# Substitutions in a minibinder against an ArsR family regulator

The target was an ArsR family transcriptional regulator from Desulfovibrionaceae.

Target sequence: MPPASKFDAMKLRTMITEGKTAQQIIDAFEIDKVTLKAHLLKLMQMDEKFYKIEGMGDRAVSGNAKFGTTGLRLSPTLMSNYGFSQGDEFKVSCLEEGKIVLEKKSS

Starting binder sequence: SKITATAEIFEDGELEIPGFRADDDNADIEITDHELGSLDPNTLVILLTLRITDENGNARDIKVLVVLENTDDG

A model of the two together, with the target as the first chain:
Amino acid sequence: MPPASKFDAMKLRTMITEGKTAQQIIDAFEIDKVTLKAHLLKLMQMDEKFYKIEGMGDRAVSGNAKFGTTGLRLSPTLMSNYGFSQGDEFKVSCLEEGKIVLEKKSS
Amino acid sequence: SKITATAEIFEDGELEIPGFRADDDNADIEITDHELGSLDPNTLVILLTLRITDENGNARDIKVLVVLENTDDG
């Protein structure tokens, strides 16, 4: 199957605004869910706003975040919902202006 | 200016993303707003608004997308 994916911010934004599901977008772009995730992150970075698509398997955000003078703090409940725990190591990537990625390292 | 950050997980499991820094010396960075959301079961996304103030008191706001990704599948 030939790869045909290319990022199209306008088309993606329009389909999200129309309420299309992840599968409908995948079908329209002839991409997969991993590629859609990458495109959605890029769109959110470009537009500086949050977008949500049904069918991504997202979780309700439960737990607390606090804004403090030294930074943002995320509660243990919120962290455990995503499988993070004390002792986890992170790979920090600051390769693009406006995006910082913290990846939990596999052991 | 390039923005960097660090992250710490406390003994109780709380994650802290402490103060962000510009790679320009003498710039102050303040978090002025944030928004949390789930992207998928393994990804928490945080949209931060940062205010960067230089030594002369000139301030500007930028938004930074912080993506916490759990890629450990065993």
């Amino acid at each position: 199957m030939p790869p045909a994916s290319k990022f199209d911010a306008m088309k993606l934004r329009t389909m999200i605004t129309e309420g299309k599901t992840a599968q409908q977008i995948i079908d329209a772009f002839e991409i997969d869910k991993v590629t859609l995730k990458a495109h959605l992150l890029k769109l959110m970075q470009m537009d500086e706003k949050f977008y949500k698509i049904e069918g991504m398997g997202d979780r309700a955000v439960s737990g607390n975040a606090k804004f403090g003078t030294t930074g943002l703090r995320l509660s243990p409940t919120l962290m455990s919902n995503y499988g993070f725990s004390q002792g986890d190591e992170f790979k920090v990537s600051c390769l693009e202006e406006g995006k910082i990625v913290l990846e939990k390292k596999s052991s | 200016s390039k923005i960097t950050a660090t992250a710490e997980i406390f003994e109780d499991g709380e994650l802290e993303i402490p103060g962000f820094r510009a790679d320009d010396d003498n710039a102050d960075i303040e978090i002025t707003d944030h928004e949390l959301g789930s992207l998928d079961p393994n990804t928490l996304v945080i949209l931060l608004t940062l205010r960067i103030t230089d030594e002369n008191g000139n301030a500007r706001d930028i938004k930074v997308l912080v993506v916490l990704e759990n890629t450990d599948d065993g």

All structures and outcomes were computed from models of the interface, and none was measured.

1. F10R+H34A changed binder F10 in strand 1, which only grazed target R73 and Q86, and H34 in strand 3, which lay against target L72. Binding was expected to increase over the starting design, and this variant became the reference. A34 touched target F67, nearby binder I31 gained a backbone hydrogen bond with target T69, and R10 sat near the like-charged target R73. The smaller alanine may have let strand 3 settle closer, but neither substitution was tested alone.

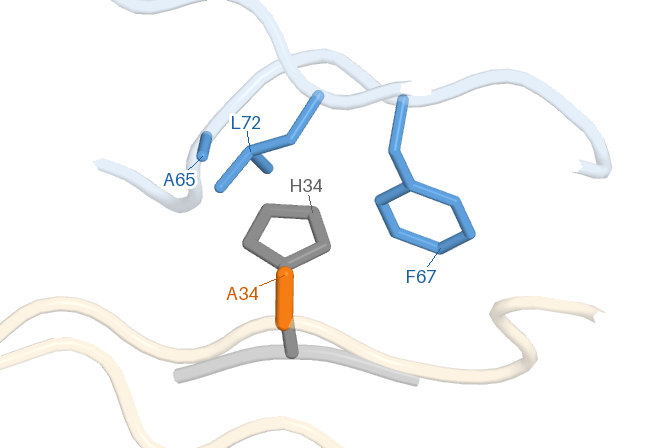
H34A beside target A65, F67 and L72, with the old side chain gray, the new one orange and target residues blue. The close-ups each come from a single predicted structure, whose polar contacts are dashed; the text goes by what most predictions agree on, which may be fewer bonds.

2. F20T+L48I+L65M+L68Q altered a loop and strands 4 and 5. Binder F20 had rested on target I100, L48 had brushed target L72, L65 had met target M44 and Q45, and L68 had contacted target M79, F84 and L102. In silico this looked like a large downgrade, and it was dropped. The binder could not be placed reliably, so its new contacts were unknown. Polar side chains at 20 and 68 plausibly suited their hydrophobic surroundings poorly.

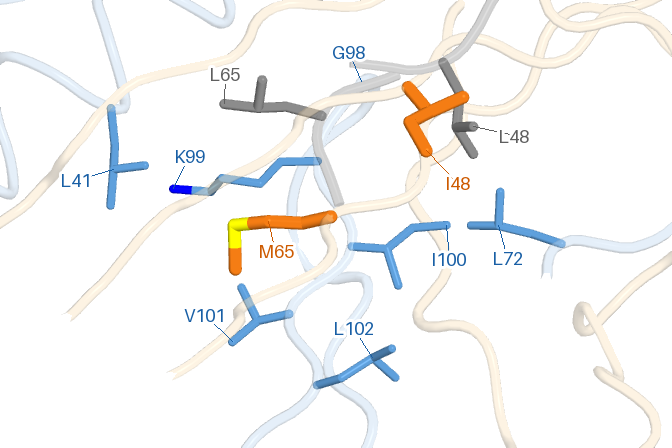
L65M and L48I, laid onto the earlier design's pose, near target L41, L72 and G98 through L102.

3. D40N+E69D changed binder residues in strands 3 and 5 that both formed salt bridges with target K37. The predicted interface was about as good as that of the reference, which was kept. D69 preserved its salt bridge and backbone pairing with target L102 and K104, while N40 only skimmed the target. One acidic partner may have been enough for the lysine.

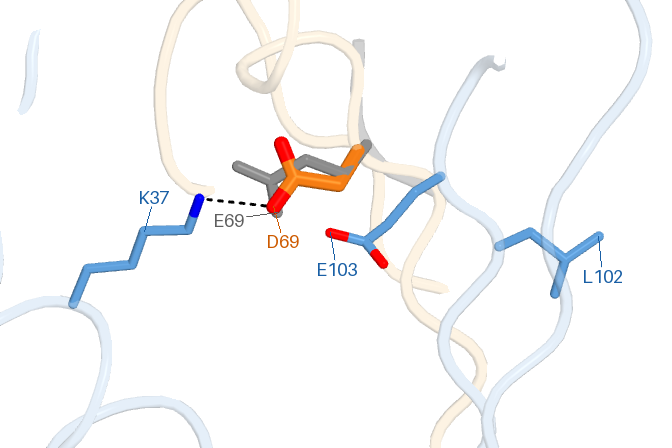
E69D with target K37, L102 and E103.

4. E11K+K63R reversed the charge of binder E11, a loop residue in faint contact with target Q86, and replaced K63 in strand 5, which leaned on target E48. In the model, the pair left binding no better or worse, and it was not adopted. K11 and R63 kept the same partners, suggesting that charge mattered little at 11 and that either basic residue served at 63.

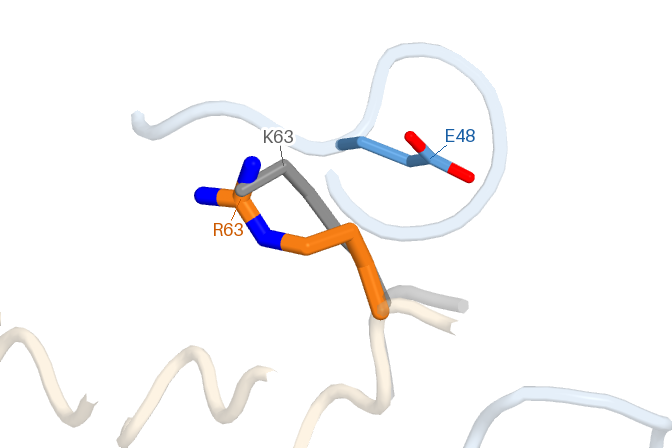
K63R next to target E48.

5. I9M replaced a strand 1 isoleucine that sat against target M79, S85, Q86 and F90. It was a predicted gain for binding and entered the reference. M9 gave up target Q86 but reached F84 and D88 while keeping the other partners. The longer, unbranched side chain probably followed this target loop more easily while still covering its hydrophobic neighbours.

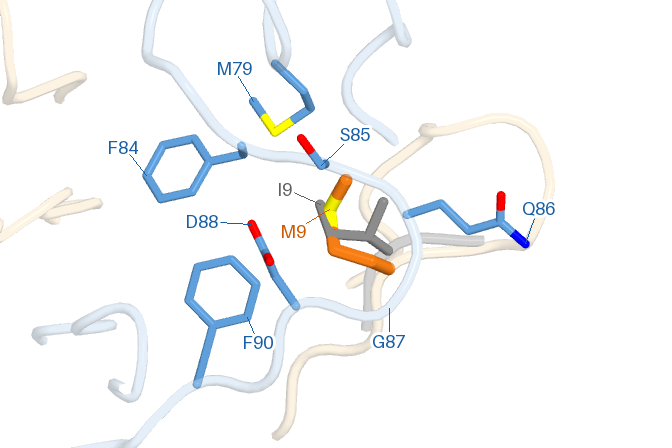
I9M among target M79, F84, S85, Q86, D88 and F90.

6. D73N removed a charge from the binder's C-terminal tail, where D73 had no lasting contact with the target. Binding was expected to stay level, and the reference stood. N73 found no steady partner either, which likely explained the indifference.

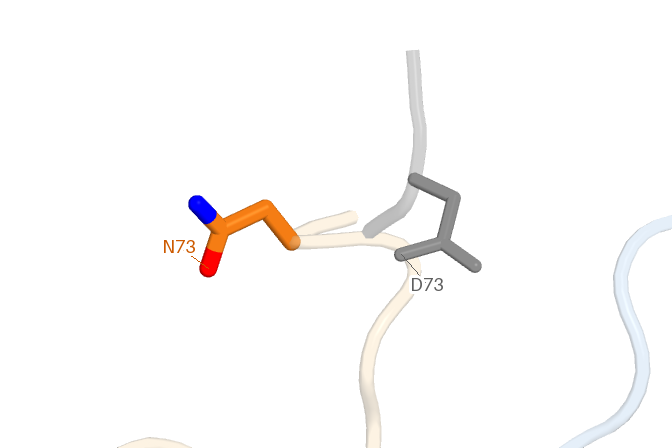
D73N, with the old binder laid onto the new pose and no target residue near enough to draw.

7. L47M+L68I changed binder L47 in strand 4, which lay along target E48, K49 and F50, and L68 in strand 5, which faced target M79, F84 and L102. Checked in silico, the pair looked like an upgrade and was carried forward. M47 kept the same partners, and I68 held target F84 and L102 but left M79. Elsewhere, binder F20 reached target L72 and binder D33 hydrogen-bonded to target N64. Isoleucine's preference for strands may have helped, although its share could not be separated from the methionine's.

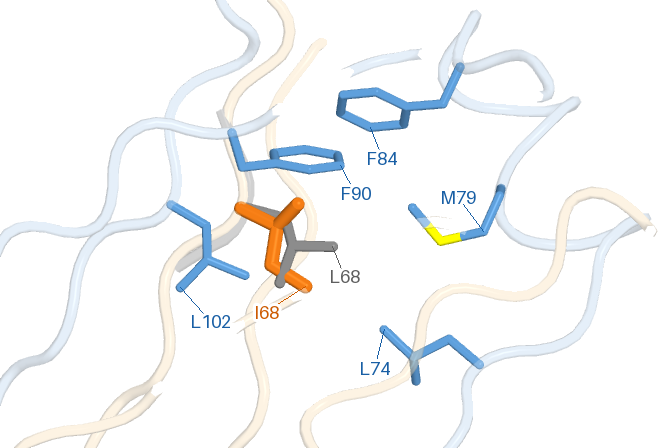
L68I with target L74, M79, F84, F90 and L102.

8. I17S+L39M+V64H+V67Q spanned strands 2, 3 and 5. Binder I17 had contacted target L72 and L102, and L39 had rested on the target helix at K37, L40 and L41. Binder V64 and V67 had lain along target G98 through V101. The predicted interface was far worse than that of the reference, and the design was discarded. No trustworthy placement of the binder emerged. Making three hydrophobic strand residues polar was the likely cause, and the effect of L39M remained unknown.

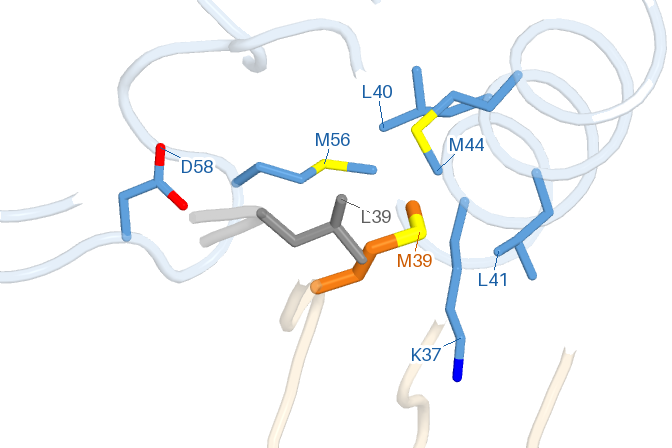
L39M near target K37, L40, L41, M44 and M56.

9. K2V+I31Y+I68Y+G74H changed both ends of the binder and two strand isoleucines. K2 had touched target L95, I31 had fitted against target F67 and T70 through L72, I68 had met target F84 and L102, and G74 had no steady partner. In the model, the binder appeared much worse at binding, so the reference stayed. V2 only grazed target V92, and H74 remained free. Y31 lost the backbone bond to target T69, whereas Y68 added target M79 and F90. The tyrosines may have been too bulky or polar for these sites, despite the wider reach of Y68.

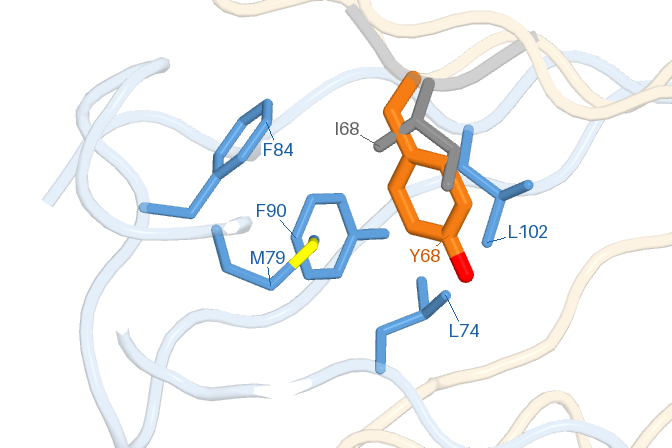
I68Y with target L74, M79, F84, F90 and L102.

10. M9I+I31V restored the original residue at binder position 9, where methionine touched target S85, Q86, D88 and F90, and shortened I31 at the target's F67 to L72 turn. It was a predicted loss for binding and was not kept. I9 traded target D88 for M79, while V31 retained the backbone bond to target T69 but lost T70 and L72. The result agreed with the preference for methionine in design 5, and thinner packing at 31 may have added to the cost.

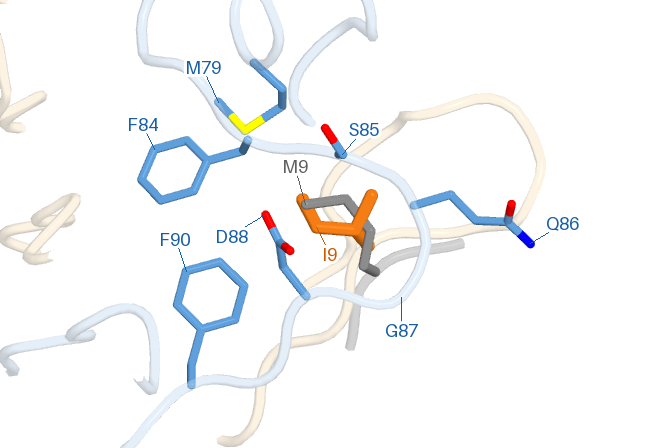
M9I beside target M79, S85, Q86, D88 and F90.

11. E11S shortened a binder loop residue whose backbone hydrogen-bonded to target Q86. Binding was expected to match the reference, which was retained. S11 made only slight contact with that glutamine, so the hydrogen bond apparently contributed little.

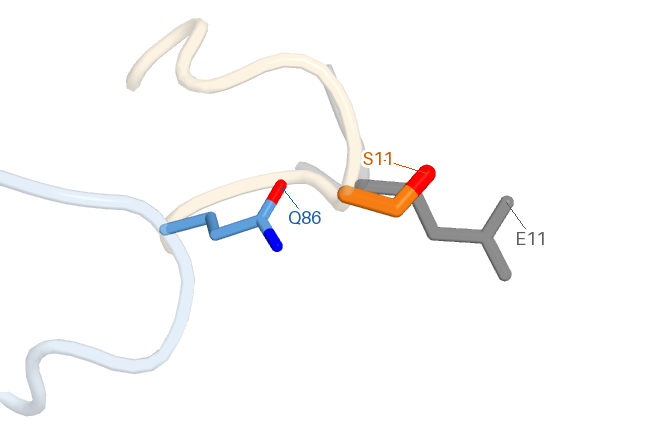
E11S next to target Q86.

12. E14D+L15F changed neighbours in strand 2. Binder E14 had formed a salt bridge with target R73 and touched P76, while binder L15 had nestled among target L74, M79 and F90. Computationally the pair looked like a downgrade and was set aside. D14 kept the salt bridge but lost target P76, and F15 additionally reached target L102. Binder F20, D33 and A34 lost interactions farther away. The larger ring may have crowded the site, though the shorter acid could also have contributed.

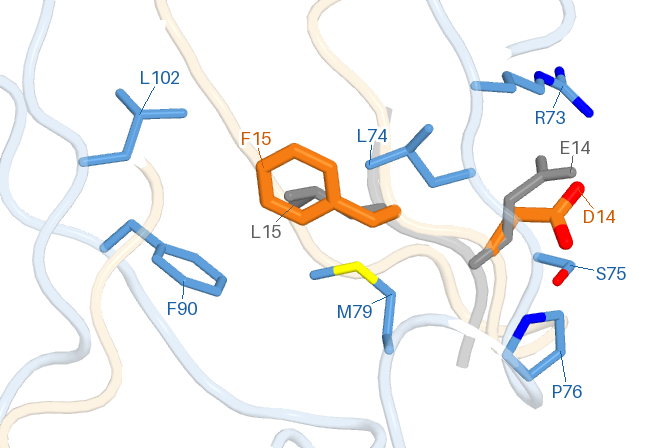
L15F and E14D with target R73, L74, P76, M79, F90 and L102.

13. G19T+V64L replaced a binder loop glycine lying loosely by target T70 and G71 and a strand 5 valine resting on target G98 and I100. The modelled interface was likely equal to that of the reference, so neither substitution was kept. T19 had no steady partner, and L64 added target K99. Binder F20, D33 and A34 lost the same interactions as in design 12, suggesting that those losses alone did not account for that decline.

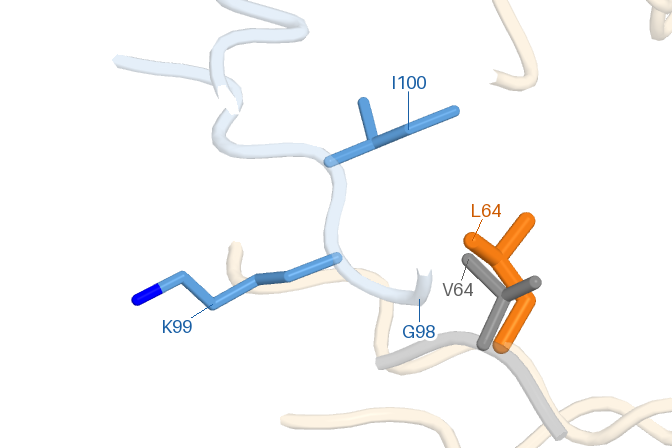
V64L alongside target G98, K99 and I100.

14. P18T replaced a strand 2 proline that lightly touched target T70 and G71. In the model it left the binder better at binding, and it joined the reference. T18 was just as loosely engaged, and strand 3 lost hydrogen bonds to target G63, N64 and A65, so the contacts did not explain the gain. Threonine may simply have suited a strand better than proline, which restricts the backbone and lacks an amide hydrogen.

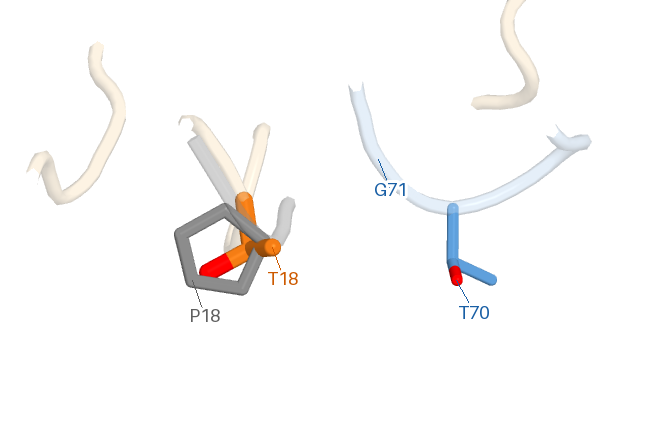
P18T near target T70 and G71.

15. S1Y enlarged the binder's first residue, whose backbone hydrogen-bonded to target E97. It was a computed loss for binding, and serine stayed. Y1 kept that bond, but binder K2 lost its hydrogen bond to the backbone of target L95. The bulky ring may have shifted the N-terminus against this target loop.

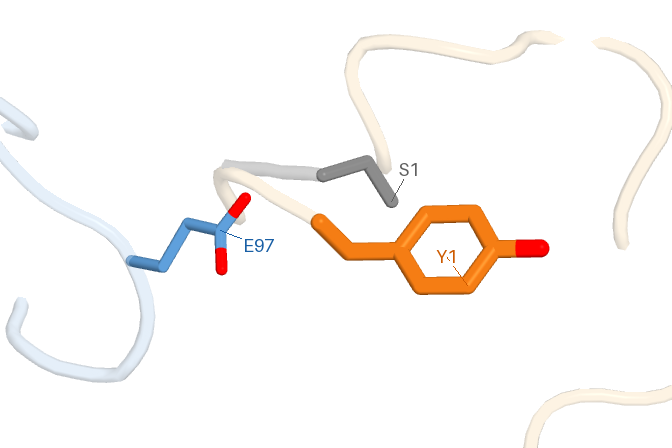
S1Y beside target E97.

16. E11S was tried again, now alongside T18, with the backbone of binder E11 still bonded to target Q86. Predicted binding stayed level, and the reference was unchanged. S11 again only brushed the glutamine. Together with designs 4 and 11, this pointed to a tolerant position.

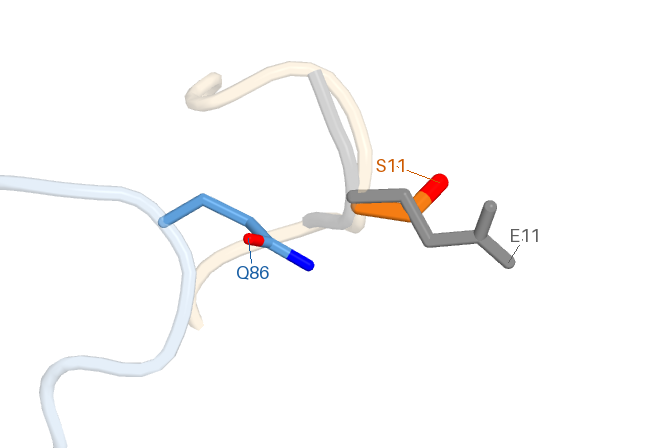
E11S with target Q86.

17. I31L+V45L+I46V+T71P altered strands 3 and 4 and the tail. Binder I31 had touched target F67 and G71, V45 had met target F50, I46 had met target L72, and T71 had hydrogen-bonded to the backbone of target K104. In silico the set looked like an upgrade and became the reference. L31 kept its backbone bond to target T69 and added packing against T69 and L72. L45 stayed on target F50, V46 moved to target L74, and P71 exchanged the hydrogen bond for contact with target E103. Leucine may have filled the target turn better than the other residues tried at 31, but no substitution was isolated.

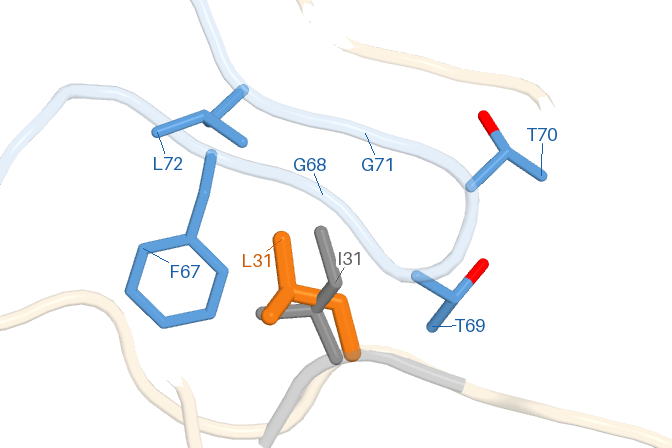
I31L against target F67 through L72.

18. E14D+E16Y changed two strand 2 glutamates that both formed salt bridges with target R73, with binder E14 also touching target P76. The predicted interface was about equal to that of the reference, which was kept. D14 held its contacts and added target S75, while Y16 lay against target R73 without a salt bridge. One acid apparently sufficed here, which made L15F the likelier, though unproven, cause of the decline in design 12.

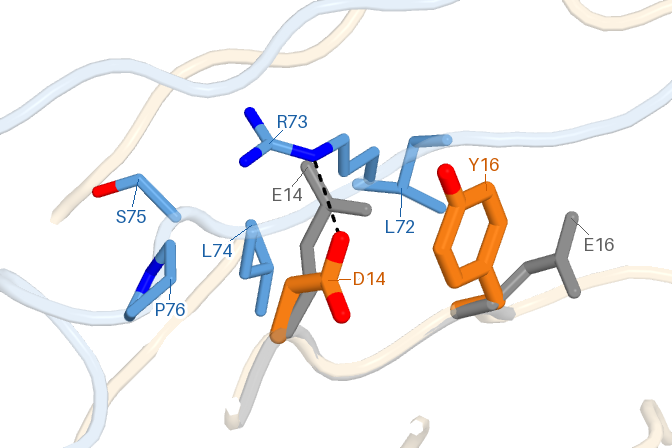
E14D and E16Y along target L72 through P76.

Design 17 was the best overall, with a confidently modelled interface and predicted binding far better than at the start. It carried I9M+F10R+P18T+I31L+H34A+V45L+I46V+L47M+L68I+T71P.

Final binder sequence: SKITATAEMREDGELEITGFRADDDNADIELTDAELGSLDPNTLLVMLTLRITDENGNARDIKVLVVIENPDDG

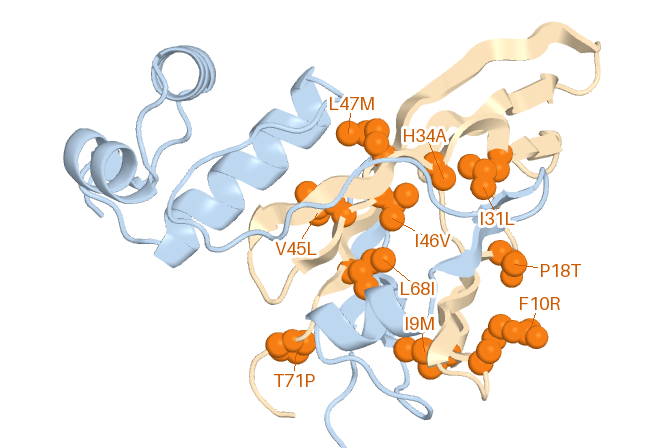
The whole final complex, with the target pale blue, the binder pale orange and side chains that differ from the start as orange spheres.

The predictions favored a binder that paired its backbone with the target's and covered the adjoining hydrophobic surface. Binder L15 and I17 paired with target L74 and L72, binder L31, A34 and L36 with target T69, A65 and G63, and binder L65, V67 and E69 with the target stretch from G98 to K104. Medium-sized aliphatic side chains suited binder positions 15, 17, 31, 64, 67 and 68, while L39, L45 and M47 covered the target region from K37 to F50.

The clearest individual preferences were methionine over isoleucine at binder position 9 and threonine over proline at 18. Binder L31, A34 and I68 were favored only as parts of combined substitutions. An acid stayed beside each of target K37 and R73, though a second seemed dispensable, and binder positions 11 and 73 tolerated the changes tried. The predictions argued against tyrosine at binder position 1 and, on the evidence of combined substitutions, against aromatic rings at 15, 31 and 68 and polar residues at 17, 20, 64, 67 and 68.